# Reading a nanobody interface with a DUF2262 protein

An aspartate on a loop places a negative charge beside a set of strands rich in tyrosine and glycine. This site belongs to our target, a DUF2262 domain-containing protein from Bacillota, and the binder is a nanobody. Nothing here is measured in a laboratory: every structure and every effect is a computed prediction.

Target sequence: MTLEPYMAEVANNCYRLLEYIGDSQSDSRLEELIAEYLKPVVIKDLIGEFILNRAYSWFEGSIDFNGNKVSIMLDSNKNEKLPPKSFSYLKKFVEDIENRDYKIRKFIVKELWETAKDWIESEREADDLTEEYFYNSLYLGELSISEVGDMTLYYGDKEDIFAGHAIEINVRKNGEIDGATLVG

Starting nanobody: QVQLVETGGGLVQPGGSLRLSCTASGFDIGDRATNWVRQAPGKGLEWLSGINGIEGRTYYADSVKGRFTISRDNAKNTLYLQMNSLQPDDTAVYFCAKGRGFGGFLLRDPGFYAYWGQGTQVTVSS

The predicted pose of the binder on its target:
Amino acid sequence: MTLEPYMAEVANNCYRLLEYIGDSQSDSRLEELIAEYLKPVVIKDLIGEFILNRAYSWFEGSIDFNGNKVSIMLDSNKNEKLPPKSFSYLKKFVEDIENRDYKIRKFIVKELWETAKDWIESEREADDLTEEYFYNSLYLGELSISEVGDMTLYYGDKEDIFAGHAIEINVRKNGEIDGATLVG
Amino acid sequence: QVQLVETGGGLVQPGGSLRLSCTASGFDIGDRATNWVRQAPGKGLEWLSGINGIEGRTYYADSVKGRFTISRDNAKNTLYLQMNSLQPDDTAVYFCAKGRGFGGFLLRDPGFYAYWGQGTQVTVSS
Repeated sequence: MTLEPYMAEVANNCYRLLEYIGDSQSDSRLEELIAEYLKPVVIKDLIGEFILNRAYSWFEGSIDFNGNKVSIMLDSNKNEKLPPKSFSYLKKFVEDIENRDYKIRKFIVKELWETAKDWIESEREADDLTEEYFYNSLYLGELSISEVGDMTLYYGDKEDIFAGHAIEINVRKNGEIDGATLVG
Repeated sequence: QVQLVETGGGLVQPGGSLRLSCTASGFDIGDRATNWVRQAPGKGLEWLSGINGIEGRTYYADSVKGRFTISRDNAKNTLYLQMNSLQPDDTAVYFCAKGRGFGGFLLRDPGFYAYWGQGTQVTVSS
């Protein structure tokens, strides 16, 4: 019995077939087929490289924005041969990222300014307490995008106003911001 | 590609000290928030301490503040947890963990972590 019938097999099936056969006459050829099957699935684009993490079923990568490295997670689809829709939504987000960031930070200030004041006033002098100070402390650090275009974003604050907590933002496909909450 | 490996657990008497190490690969520990978490027998995950990315600010749960110290050695890509004044209630499996992204955020809730080490057992007993 030869291993040729198994050359086109899925990696999991190749593993099971190796165990079933117990014959290693073509071990190097099977190893090559398994290695080819297990090659990374990569989205390569001008905005970055995104590598499939099969354990979590998402693509991972980063972009640079406002001097920060922004972590990106993109839900995968079942068809690894095509870029996922989440990547298409990322490209649209990146094209408008300065405007999107502005709107999200304004929303954060609106929703969390009273909370920020409470935390600041316990720690700092009053002349540091402006909405502009809070707005300017915010930065985008992480973004995940679903296959339907819903987004979860995580913002930090450079001034450590929230003592290491992050700000979670959920945004619908149509751009509506569902809320801003402290997490962590 | 991201991997975390804990070492340094063991048996220690009450009042003793232990230092845990977590060697990271697939990312630069100096650029990412990383955390220590424990799970005592029959209990849920408890966040203990974290160090944020580029700024290196450290944070502690109230239960360990003053006894535990988080640190890192960027050249060795290794996170440490120095544990002093250990008590039987500190008996647990200790994990290092990070969130799913490459950002510098500290996220204290273990529900946000995507990458975990295998864990190292710490037993505090007479």

Numbering runs sequentially along each chain, without an antibody scheme. At the start, the binder's CDR2 loop meets that aspartate, target Asp160, through Arg57 and Tyr59. Its CDR3 loop supplies the other contacts, including those of Phe105 around target Gly141, Tyr154 and Gly156. All mutations are in the binder, and each variant is compared with the parent sequence, meaning the best design so far.

## CDR3 and the target's strands

The combined Arg57Phe, Gly101Arg, Arg108Lys and Tyr115Gly change is predicted to hurt binding severely. In the parent sequence, Arg57 forms a salt bridge with target Asp160, Arg108 hydrogen-bonds to the backbone of target Ala163, and Tyr115 bonds to target Asn53 and Glu60, while Gly101 only grazes the surface. Losing polar contacts is a plausible cause, but the variant cannot be placed reliably on the target, and it is set aside.

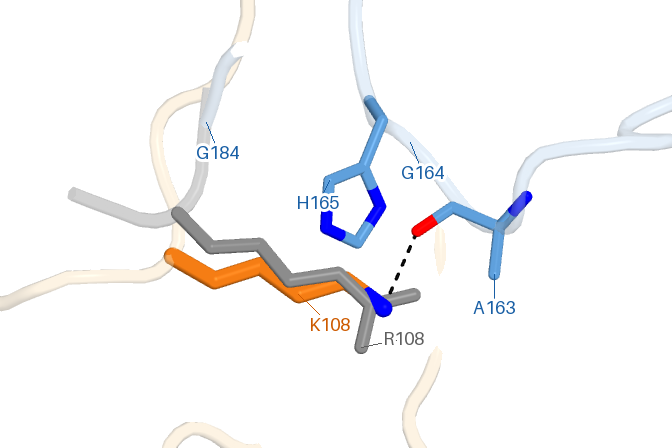
Arg108Lys, with the old side chain in gray, the new one in orange, and target Ala163, Gly164, His165 and Gly184 in blue. Each close-up shows one of several predicted models, with close polar atoms joined by dashes; a bond that most other predictions lack is treated as absent in the text.

Should the binder carry Gly103His, its affinity is expected to hold about steady. The backbone hydrogen bond to target Ser71 survives, the histidine rests against target Lys69 and Glu142, and binder Leu107 gains some packing. Extra contact need not bring a benefit, and the parent sequence keeps its glycine.

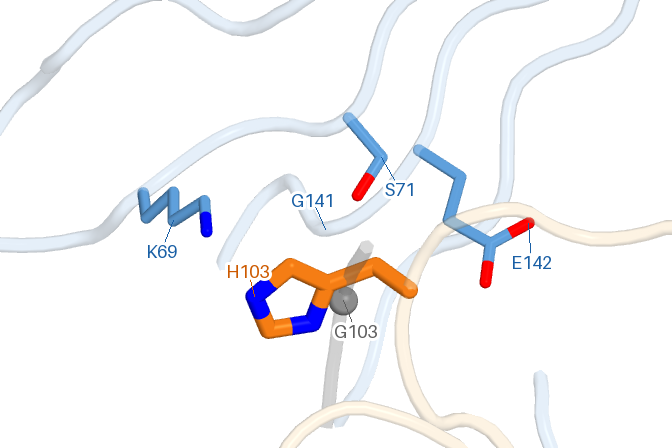
Gly103His beside target Lys69, Ser71, Gly141 and Glu142.

The variant with Gly101His, Phe105Asn, Phe112Val and Ala114Ile is a weaker predicted binder than the parent sequence. It gives up the broadly packed ring of Phe105 and the ring of Phe112, which lies against target Val183. A small polar asparagine probably replaces the first poorly, but with four mutations and no dependable pose, the cause stays uncertain. None is kept.

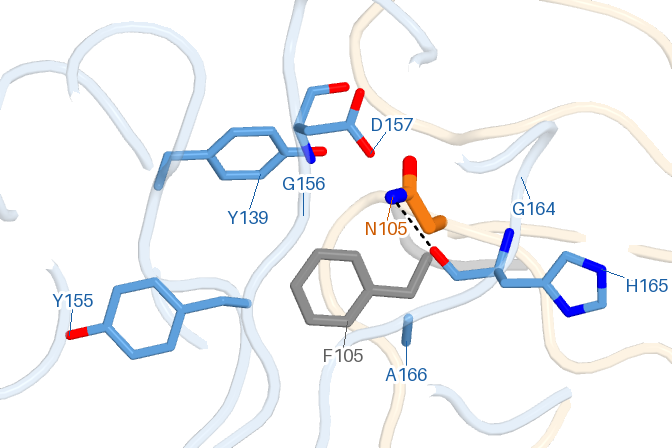
Phe105Asn among target residues including Tyr139, Tyr155, Gly156 and Ala166.

For Gly111Asn, the computed result is tighter binding. Neither residue makes a lasting contact with the target, so the contacts do not explain the gain. Asparagine allows less backbone freedom than glycine and might influence the shape of CDR3. This variant becomes the parent sequence.

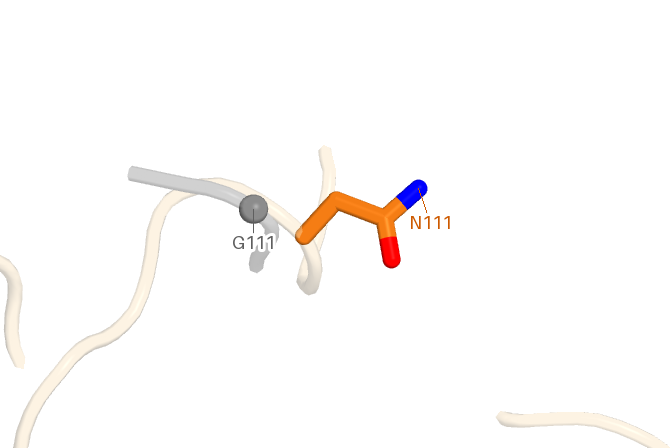
Gly111Asn, with no target residue near enough to be drawn.

## The surface around target Tyr154 and Gly164

Once Leu106Thr and Leu107Arg are made, the modelled interaction is undermined. Binder residue 106 only brushes target Gly164 in either form. Leu107 lies against target Val183, whereas Arg107 reaches target Tyr154 and forms a salt bridge with target Glu142; binder Arg108 also loses a hydrogen bond to target His165. The new ion pair may not repay the cost of taking charged groups out of water. Both leucines stay.

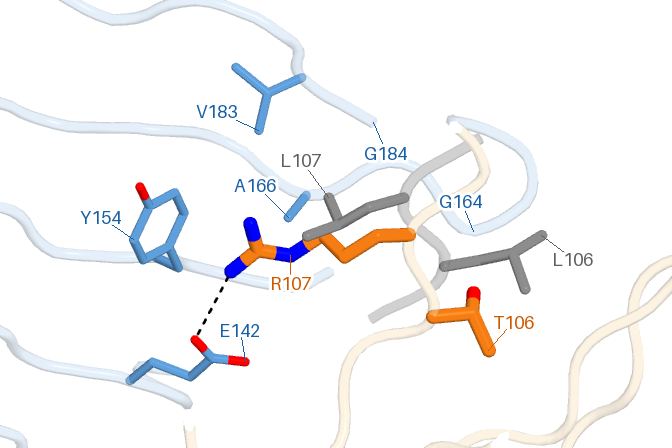
Leu107Arg and Leu106Thr near target Glu142, Tyr154, Gly164 and Val183.

Together, Glu55Tyr, Leu107Tyr, Arg108Asn and Tyr115Leu hurt predicted binding. The binder shifts, with Tyr55 meeting target Tyr139 and Tyr107 spreading over target Tyr154, Ala166, Val183 and Gly184. However, Asn108 trades the arginine's bonds to target Ala163 and His165 for bonding to the backbone of target Gly184, and Leu115 cannot keep the hydrogen bond to target Asn53. These polar losses may outweigh the added packing, and the set is dropped.

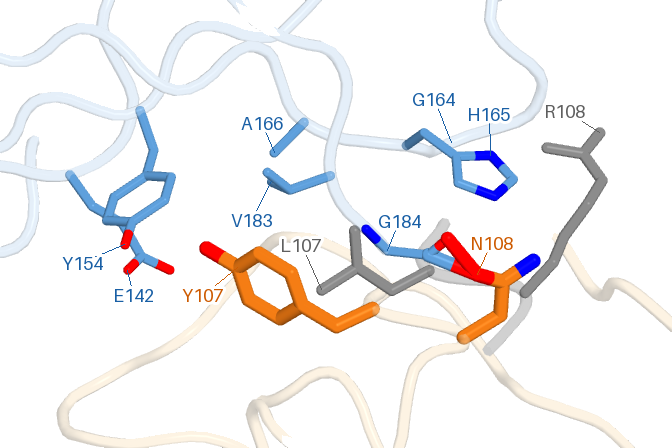
Arg108Asn and Leu107Tyr with target Tyr154, His165, Ala166, Val183 and Gly184.

Should the binder carry Arg32His, Leu106Ile, Leu107Trp and Asn111Gly, its affinity is predicted to rise. Ile106 settles against target Gly164, and their backbones form a hydrogen bond. Trp107 exchanges the leucine's contact with target Val183 for a wider patch on target Tyr154, Ala166 and Gly184, which seems to suit a broad indole ring. Smaller contacts rearrange, and binder Gly103 loses its bond to target Ser71.

Binder positions 32 and 111 have no stable contact, so 106 and 107 are the likelier contributors, although neither is isolated. All four mutations pass into the parent sequence, including the return to glycine at 111.

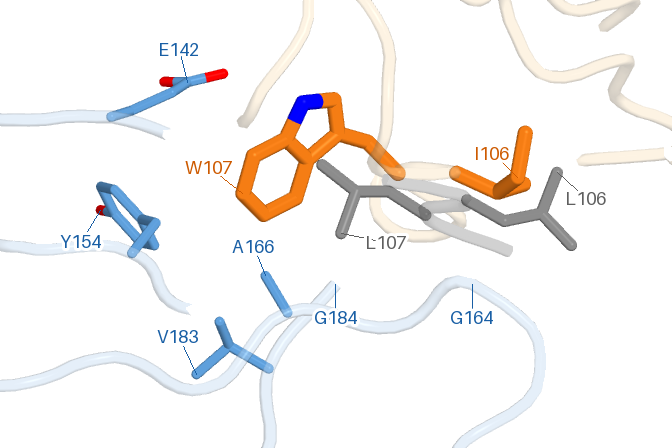
Leu107Trp and Leu106Ile with target Tyr154, Gly164, Ala166 and Gly184.

## CDR2 and target Asp160

The Tyr59Ala variant is modelled as a weaker binder than the parent sequence. Tyrosine hydrogen-bonds to target Asp160 and lies against both that residue and target Ala163, while alanine holds neither. The pose moves, and binder Arg57 loses its salt bridge too. This suggests that Tyr59, which is retained, also helps position its neighbour.

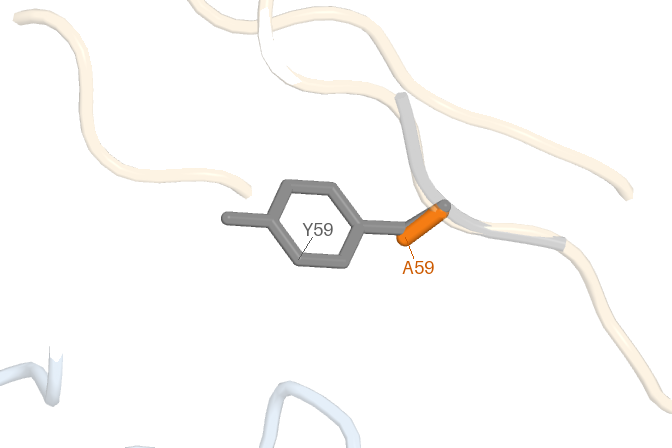
Tyr59Ala, with the old binder laid onto the new pose and no target residue close enough to draw.

The computed effect of Arg57His is weaker binding. Histidine still touches target Asp160, but the salt bridge is gone, as is the packing of binder Ile106 against target Gly164. Histidine is shorter and mostly uncharged at neutral pH, so charge and reach probably matter here. Arginine stays.

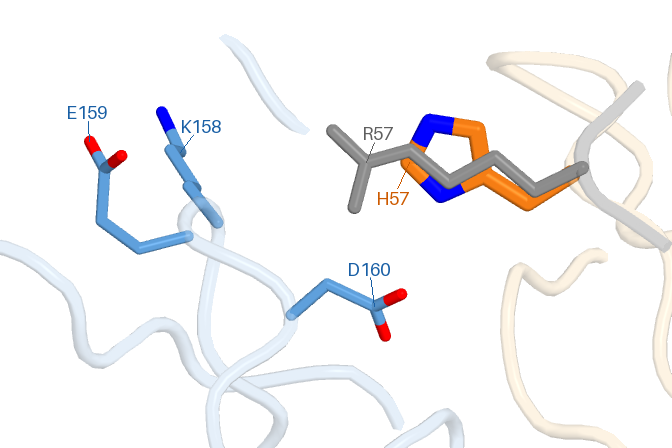
Arg57His beside target Lys158, Glu159 and Asp160.

Once Arg57Gly and Tyr59Arg are made, the predicted interaction is badly undermined. Gly57 offers no steady contact, and Arg59 takes over the salt bridge to target Asp160. The binder shifts, its Ile106 lets go of target Gly164, and its Arg108 loses the bond to target His165. Apparently the position from which a salt bridge is made matters, along with the packing around it. The parent sequence stands.

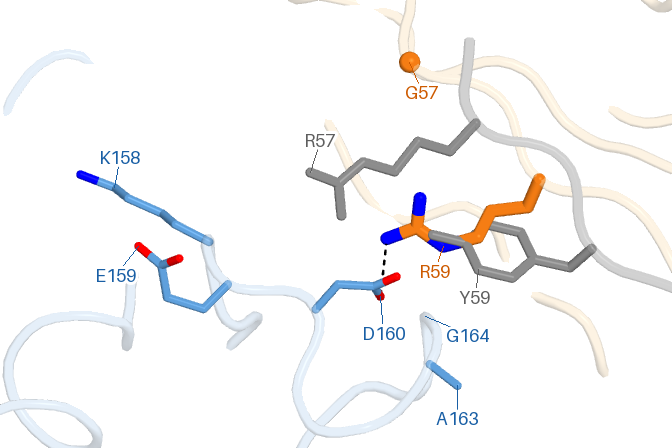
Tyr59Arg and Arg57Gly near target Lys158, Asp160, Ala163 and Gly164.

## The aromatic residues of CDR3

The Phe112Tyr and Tyr113Leu change is predicted to help binding. Tyr112 covers the same target residues as the phenylalanine, namely Tyr154, Val183 and Gly184. Leu113 just grazes target Tyr56, where the tyrosine has no steady contact. Elsewhere, binder Asp109 gains a backbone hydrogen bond with target Gly184, and binder Trp116 leaves target Leu3. The loop may be better seated, but neither mutation can be credited alone. Both enter the parent sequence.

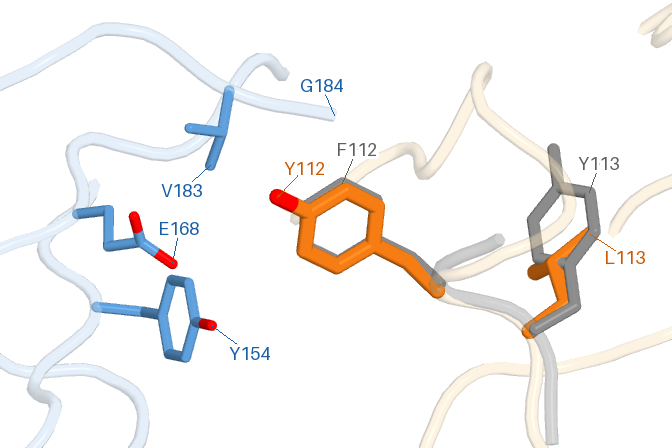
Phe112Tyr and Tyr113Leu with target Tyr154, Glu168, Val183 and Gly184.

Should the binder carry Gly104Phe and Trp107Gly, its affinity is expected to fall. In a shifted pose, Phe104 occupies the patch around target Gly141, Tyr155 and Gly156, and binder Phe105 moves from there toward target Gly184. Gly107 keeps almost none of the tryptophan's packing. One ring seems merely to displace another while the indole is lost, and the pair is not kept.

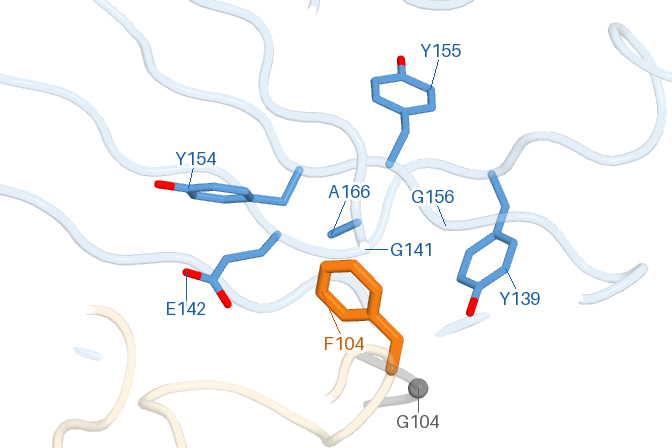
Gly104Phe among target Tyr139, Gly141, Tyr154, Tyr155 and Gly156.

## Contacts around the aromatic patch

The variant carrying Arg57Asn, Phe102Tyr, Arg108Thr and Ala114Ile is a weaker predicted binder than the parent sequence. Tyr102 keeps the contacts with target Ser62, Lys69 and Ser71, and Ile114 keeps those with target Tyr56. As the pose shifts, Asn57 scarcely reaches target Asp160, and Thr108 bonds to target Gly184 instead of Ala163 and His165. The missing arginines are the likelier cause, and the variant is set aside.

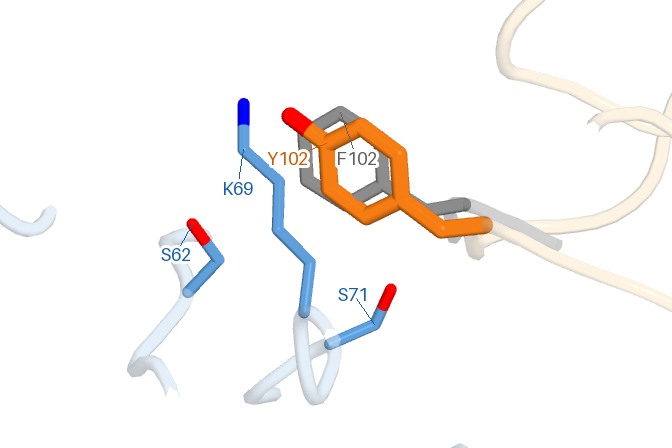
Phe102Tyr beside target Ser62, Lys69 and Ser71.

For Ile54Val, Arg57Lys, Gly104Tyr and Ala114Gly, computed binding is essentially unaltered. Lys57 preserves the salt bridge to target Asp160, Gly114 keeps the backbone bond to target Tyr56 without the packing, and position 54 remains out of steady contact. Tyr104 adds contacts around target Lys69 and Tyr139, but the binder moves, and its Arg100 leaves target Met73 while its Arg108 loses the bond to target His165. Gains and losses may cancel, and the parent sequence is unchanged.

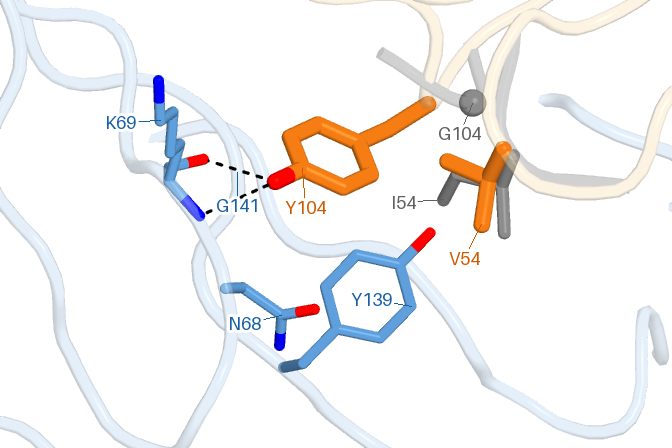
Gly104Tyr and Ile54Val with target Asn68, Lys69, Tyr139 and Gly141.

Once Ile106Gln is made, the modelled interaction is weakened. Glutamine retains both the backbone bond and the packing at target Gly164, and binder Asp109 gains packing against target Gly184, so the contacts do not account for the loss. The branched, nonpolar isoleucine may support the local loop shape better, and it stays.

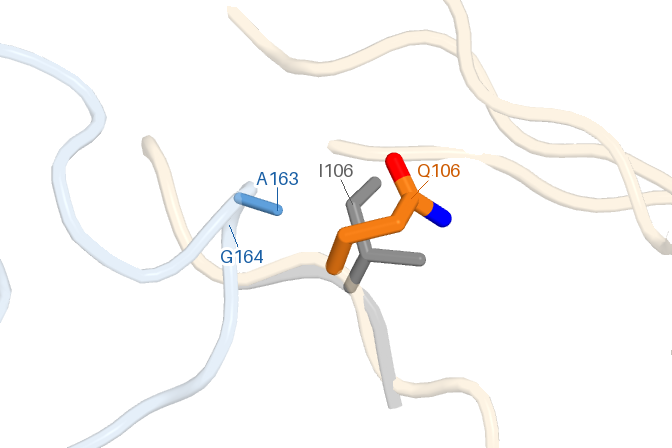
Ile106Gln next to target Ala163 and Gly164.

The Arg57Tyr and Arg100Ile change hurts predicted binding. Ile100 maintains packing against target Trp58 and Met73 and adds target Glu60. Tyr57 touches target Asp160 without forming a salt bridge. Lost charge would agree with the Arg57His result, although a cost at position 100 cannot be excluded. Neither mutation is kept.

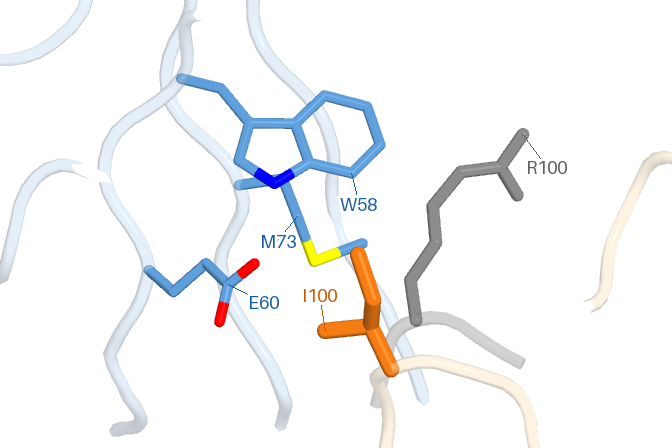
Arg100Ile with target Trp58, Glu60 and Met73.

## The whole interface

The best design overall differs from the start by Arg32His, Leu106Ile, Leu107Trp, Phe112Tyr and Tyr113Leu. It is predicted to bind far better than the starting nanobody, with moderate confidence in the modelled interface.

Final nanobody: QVQLVETGGGLVQPGGSLRLSCTASGFDIGDHATNWVRQAPGKGLEWLSGINGIEGRTYYADSVKGRFTISRDNAKNTLYLQMNSLQPDDTAVYFCAKGRGFGGFIWRDPGYLAYWGQGTQVTVSS

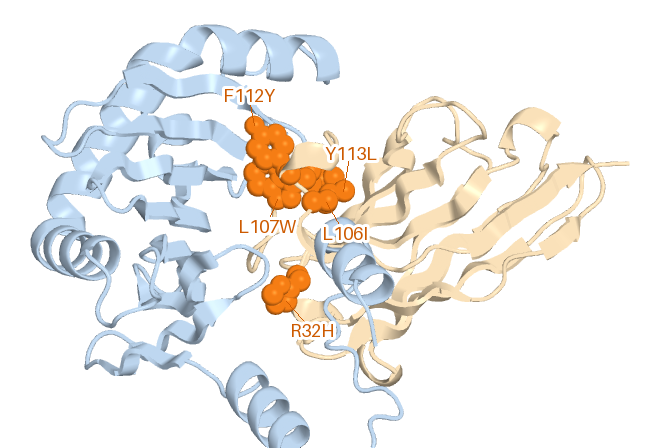
The whole final complex, with the target in pale blue, the binder in pale orange and the side chains that differ from the start as orange spheres.

In CDR2, the predictions favor a long, positively charged side chain at 57 and a tyrosine at 59, both facing target Asp160. Single mutations support each position. Arginine is the retained residue at 57, and lysine appears tolerable within one combined variant.

In CDR3, they favor aromatic residues around target Tyr154: Phe105 over the strand glycines, Trp107 toward target Ala166, and Tyr112 by target Val183, with Leu113 as its partner mutation. These preferences rest on grouped mutations, whereas isoleucine at 106 is directly preferred to glutamine beside target Gly164. The favored design also keeps Arg108 at target Ala163 and His165, Arg100 at target Trp58, Phe102 at target Lys69, and Tyr115 at target Asn53 and Glu60.

The predictions argue against removing or relocating the charge at 57, cutting back the rings at 59, 105 or 107, and placing polar residues at 106. Sets that replace Arg108 or Tyr115 also fare poorly. Added contacts alone are an unreliable guide, and no variant that shifts the pose improves predicted binding, so the favored route is fuller CDR3 packing with the hold on target Asp160 left intact.